The site on this phosphoesterase asks a binder to satisfy several kinds of chemistry at once. It is built mostly from loops, in which aromatic rings and prolines lie among histidines and charged side chains, so covering the nonpolar surface also means accommodating the polar groups beside it.

Target sequence: MTRIFVFSDSHGQLDKLTELVPTLGADYLIHCGDFAHDLTGSNVYHVRGNCDPWSKAPSEILLTIENKKILIVHGHRQHVKSGLLSLAYYAKQKQVDVVLFGHTHKPVAVEDDDLLLLNPGSISLPPPSQPASYLELTIDGDQMDFQFHYLEESTHNPE

The starting design is a helical minibinder of 86 residues: MEAMRIASRIGWEVLSKYLTYEQQHDLQGHAMRYAWEYLQVTGKESLSEADQQAIRELVEELAIAWLREGDEAALRRIFREWLARQ

Modelled complex:
Amino acid sequence: MTRIFVFSDSHGQLDKLTELVPTLGADYLIHCGDFAHDLTGSNVYHVRGNCDPWSKAPSEILLTIENKKILIVHGHRQHVKSGLLSLAYYAKQKQVDVVLFGHTHKPVAVEDDDLLLLNPGSISLPPPSQPASYLELTIDGDQMDFQFHYLEESTHNPE
Amino acid sequence: MEAMRIASRIGWEVLSKYLTYEQQHDLQGHAMRYAWEYLQVTGKESLSEADQQAIRELVEELAIAWLREGDEAALRRIFREWLARQ
Repeated sequence: MTRIFVFSDSHGQLDKLTELVPTLGADYLIHCGDFAHDLTGSNVYHVRGNCDPWSKAPSEILLTIENKKILIVHGHRQHVKSGLLSLAYYAKQKQVDVVLFGHTHKPVAVEDDDLLLLNPGSISLPPPSQPASYLELTIDGDQMDFQFHYLEESTHNPE
Repeated sequence: MEAMRIASRIGWEVLSKYLTYEQQHDLQGHAMRYAWEYLQVTGKESLSEADQQAIRELVEELAIAWLREGDEAALRRIFREWLARQ
């Protein structure tokens, strides 16, 4: 079983990441862009976002973990602010099981046939009245599960 | 990298005074590109207090222009004029 933690849109605010990441016991960490280098380490995959003009991170990553194919993009080039149609089409052409994206700062889980589209939300700058969030993705052979984690309203038990 | 984290904080702080969250989201990417371009053109690796104040003023001018015109070409012109004054 592989445990993956997915973050996005940290925008240079390191406090929550610095506090949280050491506690996770993650096999891999993923950052979907916009200050992609706020996560570093040998087990980190990150992509460049629209707020990352200095970054040499790739614009997309294609991974295979156990029996699952994962596409990672920021989403701004797939126009995710205007809906998920273009992203879903792009991910289906890549023949992946899941696409991880960011940009909108909103947690999203959408299933489109055999494709799962997941956005962890922003760990730092959620929309008003929404908590900061991140995503846990678990892969065990052919099984894949996900869980959102919300920070703002869970100060006593932030899990 | 630290310089850009400071620029990001300035961007969100200033934009929140003038713009809705969605407008801030739209404009922040432009602000980060312009701040990075400033660092590249000047060769700076860090932001002095004077640099931070200058960037604050840039972001304020960008926010006002966005409210009045909503035009990316106007933002680019404002940046070039601001840069020339530095």

All structures and outcomes described here are computed predictions, and none comes from an experiment. Each candidate makes one or more substitutions in the template, meaning the best design so far, and is judged against it.

The first candidate is E22→M, in helix 2 of the binder, where the glutamate forms a salt bridge with target K106. It yields a binder that, compared to the template, is predicted to grip the target far less firmly. The complex cannot be modelled reliably, so the methionine's contacts are unknown. Removing the charge partner of K106 is a plausible cause, and E22 stays.

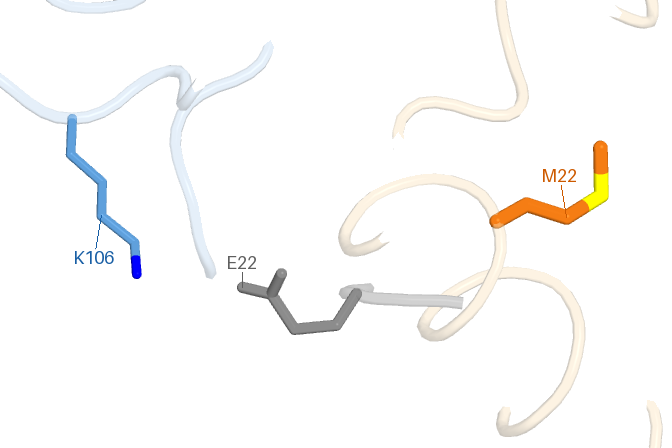
E22→M beside target K106, with the variant laid onto the earlier design's pose, the old side chain in gray, the new one in orange and the target residue in blue. Here and below, any dashes link polar atoms that lie close in one sampled model; the description keeps to bonds found in a majority of the models.

Q28→M replaces a helix 2 glutamine that only grazes target C51. This variant's engagement with the target likely intensifies. The methionine makes equally marginal contact with C51, so the contacts do not explain the gain. M28 becomes part of the template.

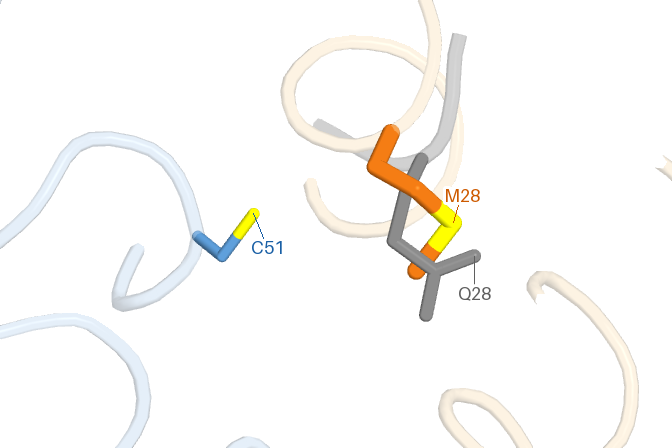
Q28→M beside target C51.

The next candidate pairs G29→P in helix 2 with L67→A in helix 3. The glycine brushes target N50 and C51, while the leucine has no lasting contact with the target. Judged against the template, the pair confers greatly improved predicted binding. P29 rests against N50 and C51, A67 remains out of steady contact, and binder R33 loses its packing against target P53. The proline ring may fill space that glycine leaves empty, although this candidate alone cannot divide the credit. Both substitutions are carried forward.

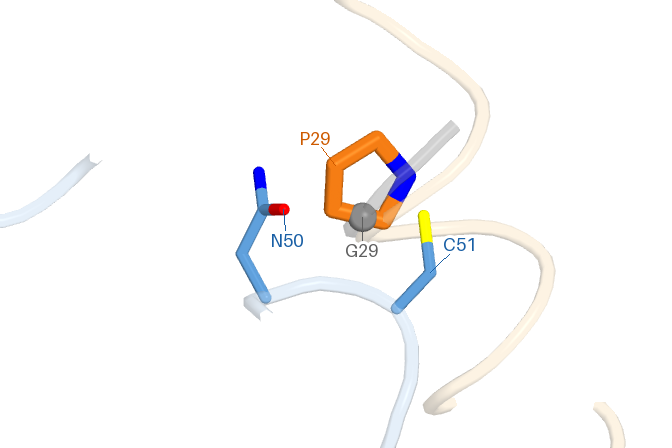
G29→P beside target N50 and C51.

In helix 1, R5→L replaces an arginine that lies against target G12, L14 and F35 and forms a salt bridge with D38. With it applied, binding is presumably much reduced. Leucine keeps the G12 and F35 contacts but loses L14 and has no charge to offer D38. This patch seems to need reach and a polar tip as well as a nonpolar stem, and the template keeps R5.

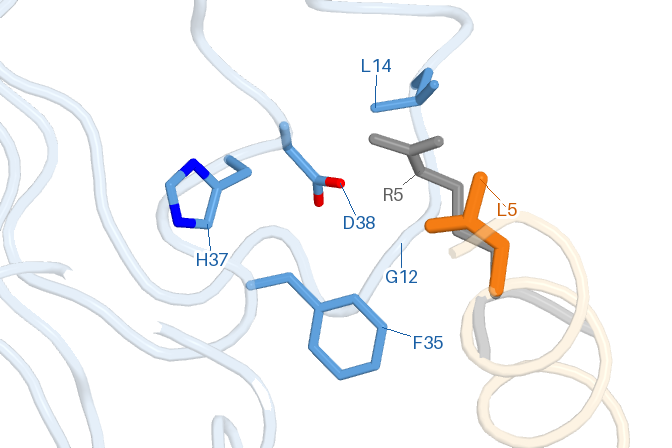
R5→L among target G12, L14, F35, H37 and D38.

M1→R alters the loop at the binder's N-terminus, where the template's methionine leans on target H37 and W54. As a result, predicted affinity decreases sharply. The arginine finds no stable partner on the target, which suggests that these rings are better served by a flexible, uncharged side chain. M1 is retained.

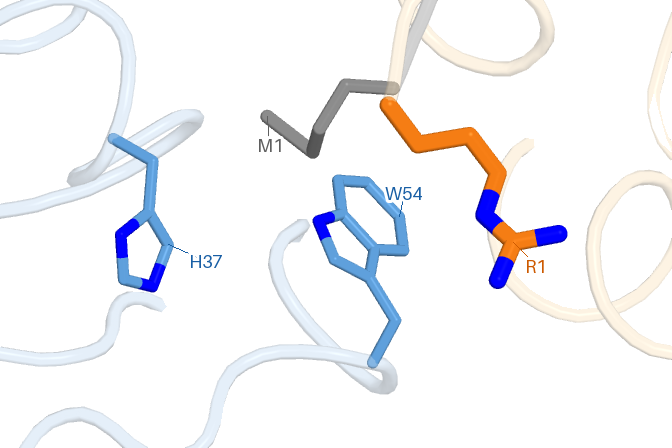
M1→R beside target H37 and W54.

W12→Y and D26→Y are tried together. The helix 1 tryptophan covers target H11, H105 and L125, and the helix 2 aspartate forms a salt bridge with target K81. The short version for this pair: likely worse binding. Y12 hydrogen-bonds to H11 and still touches it and L125, but misses H105. Y26 holds no steady contact, and binder M32 loses target C51. Either the smaller ring or the missing charge pair could be responsible, and neither substitution is kept.

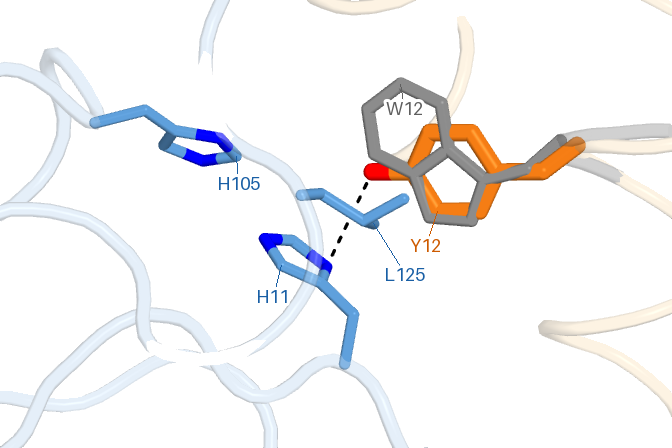
W12→Y among target H11, H105 and L125.

R5→Q puts a neutral amide in place of the arginine that spans target G12, L14 and F35 and pairs with D38. The resulting binder is expected to grip the target less firmly than the template does. Glutamine meets G12 and F35 and hydrogen-bonds to D38, but gives up L14. That bond may explain why the penalty is milder than with leucine, though it apparently cannot replace arginine's charge and length. The template is unchanged.

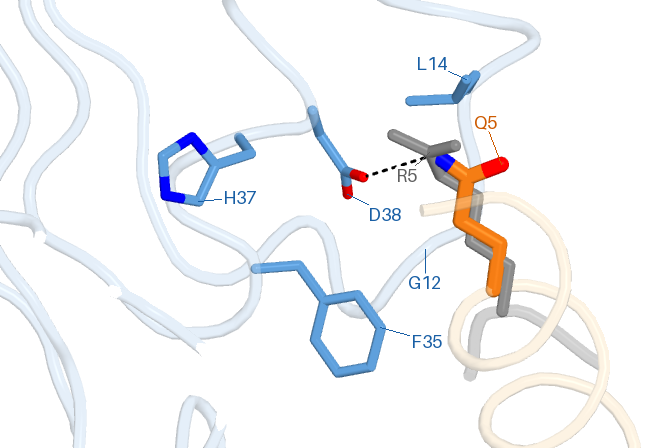
R5→Q among target G12, L14, F35, H37 and D38.

H25→Y changes a helix 2 histidine that sits against target K81, H103 and H105, with hydrogen bonds to K81 and the H103 backbone. The variant's engagement with the target likely fades markedly. Tyrosine keeps the same packing partners and the backbone bond, and adds a hydrogen bond to H103. However, the bond to K81 disappears, as does the contact between binder M32 and target C51. The larger ring may displace the helix, and it is not adopted.

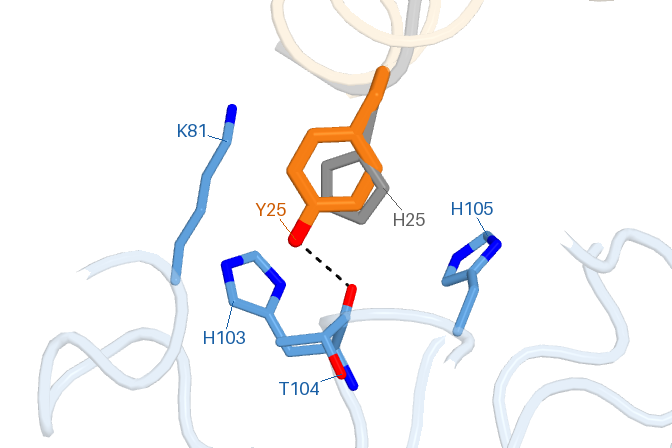
H25→Y among target K81, H103, T104 and H105.

Another candidate combines S8→G in helix 1 with R33→Y in helix 2. The serine hydrogen-bonds to the backbone of target H11 and lies against F35, while the arginine only skims target P53. Judged against the template, the combination confers greatly diminished binding in the prediction. G8 loses the bond and hardly reaches F35, and Y33 remains at the fringe of P53. Binder R9 gains a bond to the backbone of target G12, and binder M28 takes over from M32 against target C51. Glycine may both remove an anchor and loosen the helix, but its effect cannot be separated from the tyrosine's. Both are dropped.

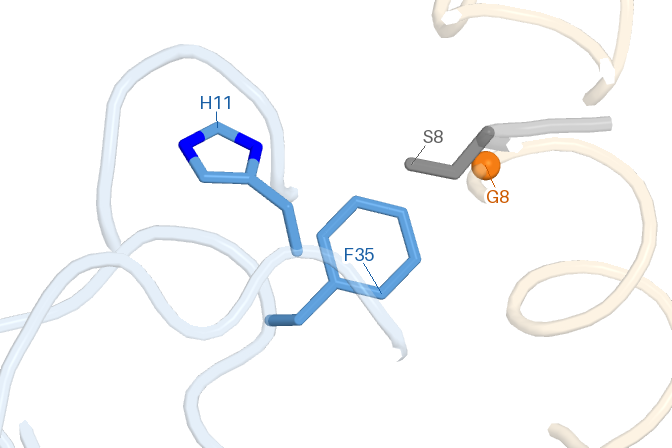
S8→G beside target H11 and F35.

H25→N shrinks the residue that touches target K81, H103 and H105 and bonds to K81 and the H103 backbone. With it applied, binding is presumably maintained at about the same level. Asparagine keeps only the H105 contact, while binder Y21 gains packing against that same residue. The histidine's network thus appears replaceable, but without a clear gain the template stands.

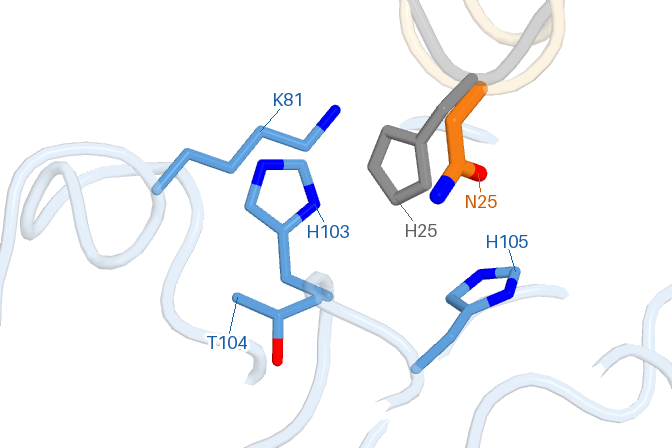
H25→N among target K81, H103, T104 and H105.

R5→I sets a branched hydrocarbon where arginine contacts target G12, L14 and F35 and bridges to D38. As a result, computed affinity decreases steeply. Like leucine, isoleucine holds only G12 and F35, and here binder M32 also loses target C51. The comparison with glutamine again suggests that D38 needs a polar partner, preferably a positive one. R5 stays.

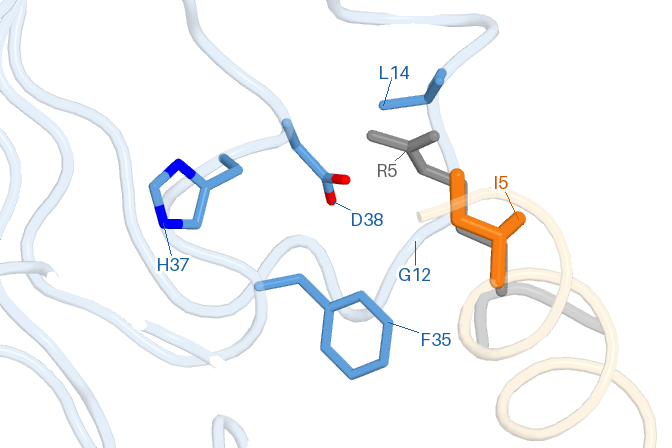
R5→I among target G12, L14, F35, H37 and D38.

P29→G exchanges the proline resting on target N50 and C51 for the original glycine, leaving binder A67 in place. In short: likely much worse binding. Glycine makes only faint contact with either residue. Gains elsewhere do not compensate, although binder Y21 packs against target H105, binder H25 hydrogen-bonds to it, and binder E22 recovers its starting bridge to target K106. This reversal isolates the proline's value, which may come from packing, backbone restraint or both. P29 is retained.

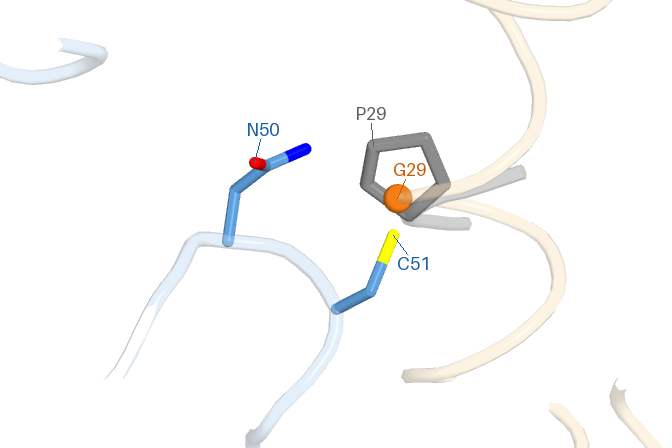
P29→G beside target N50 and C51.

H25→T introduces a short, hydroxyl-bearing side chain where histidine packs against target K81, H103 and H105 and bonds to K81 and the H103 backbone. It yields a binder that, compared to the template, is predicted to grip the target more firmly. Threonine keeps only the hydrogen bond to K81, and binder Y21 gains packing against H105. A small residue may give Y21 room to settle, as with asparagine, while threonine also preserves the K81 bond that asparagine and tyrosine lose. T25 enters the template.

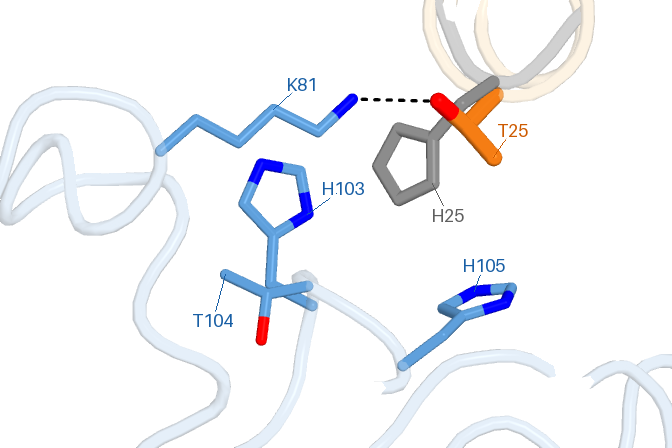
H25→T among target K81, H103, T104 and H105.

P29→N places an amide where the proline ring meets target N50 and C51. This variant's engagement with the target likely fades. Asparagine lies against both residues too, so the contacts alone do not account for the decline. Proline's shape or rigidity may matter, and the template keeps it.

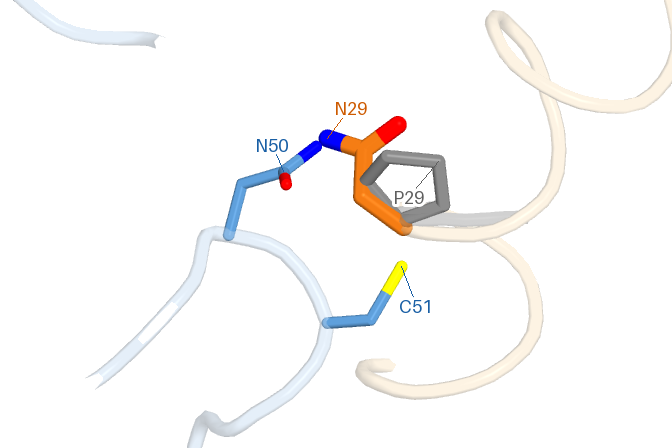
P29→N beside target N50 and C51.

P29→L offers a larger nonpolar side chain in place of the same ring against target N50 and C51. Judged against the template, it is modelled to confer severely diminished binding. Leucine contacts N50 but loses C51, suggesting that fit counts for more here than hydrophobic bulk. The substitution is set aside.

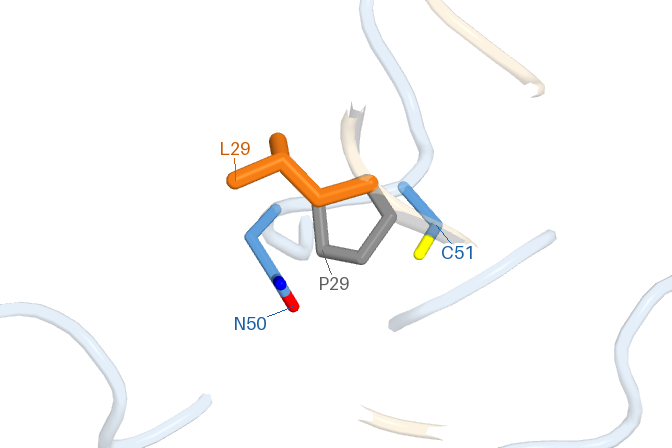
P29→L beside target N50 and C51.

S8→T comes paired with R33→G. The serine bonds to the backbone of target H11 and touches F35, and the arginine has only glancing contact with target P53. With both applied, binding is presumably much reduced. T8 presses against H11 and F35 without the hydrogen bond, and G33 scarcely meets P53. Binder R5 trades a backbone bond with target H37 for one with G12. Binder M32 loses target F35 and C51, while binder M28 gains C51. The added methyl may crowd the site, or glycine may weaken helix 2, and the two effects cannot be told apart. Neither is kept.

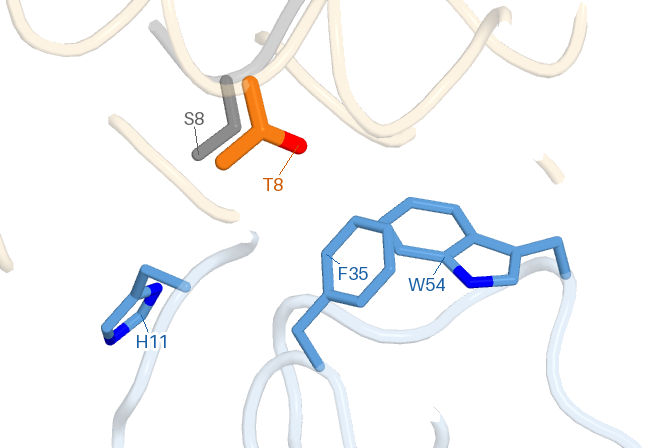
S8→T among target H11, F35 and W54.

The best design overall carries H25→T, Q28→M, G29→P and L67→A, and is predicted to bind far better than the starting design, with a confidently modelled interface.

Final sequence: MEAMRIASRIGWEVLSKYLTYEQQTDLMPHAMRYAWEYLQVTGKESLSEADQQAIRELVEELAIAWAREGDEAALRRIFREWLARQ

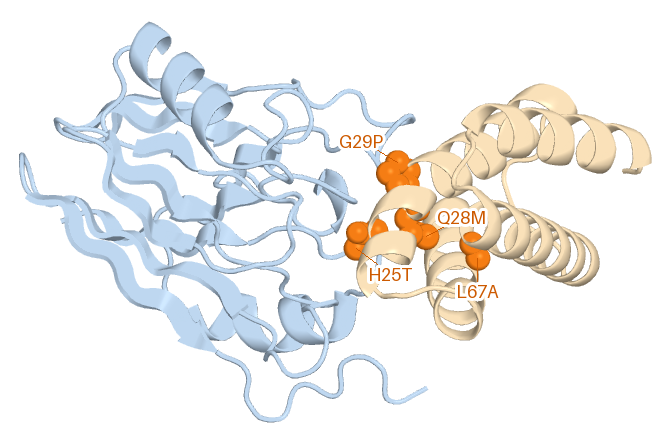
The whole final complex, with the target in pale blue, the binder in pale orange and the side chains that differ from the start as orange spheres.

At the binder's N-terminus and along helix 1, the predictions favor methionine at position 1, which joins M4 against target W54, and arginine at 5, which reaches across target G12, L14 and F35 to D38. They also favor serine at 8 for the backbone of target H11 and tryptophan at 12 over target H11, H105 and L125, though the evidence for both comes from paired substitutions.

Along helix 2, they favor a small hydrogen-bonding threonine at 25 for target K81 and proline at 29 against target N50 and C51. Acidic residues at 22 and 26 complement target K106 and K81, with 26 tested only in a pair. Methionine is preferred to glutamine at 28 for unclear reasons, and binder A67 has no separately established benefit. Binder Y21 covers target H105 and P126 to P128, binder M32 covers target F35 and C51, and binder W36 covers target P53 and W54, although these positions, like M4, are untested.

The predictions argue against a positive charge at 1, a neutral side chain at 5, loss of the acid at 22, a large aromatic at 25 and replacement of the proline at 29. They tend to reward matched charges and close fit more than additional contacts.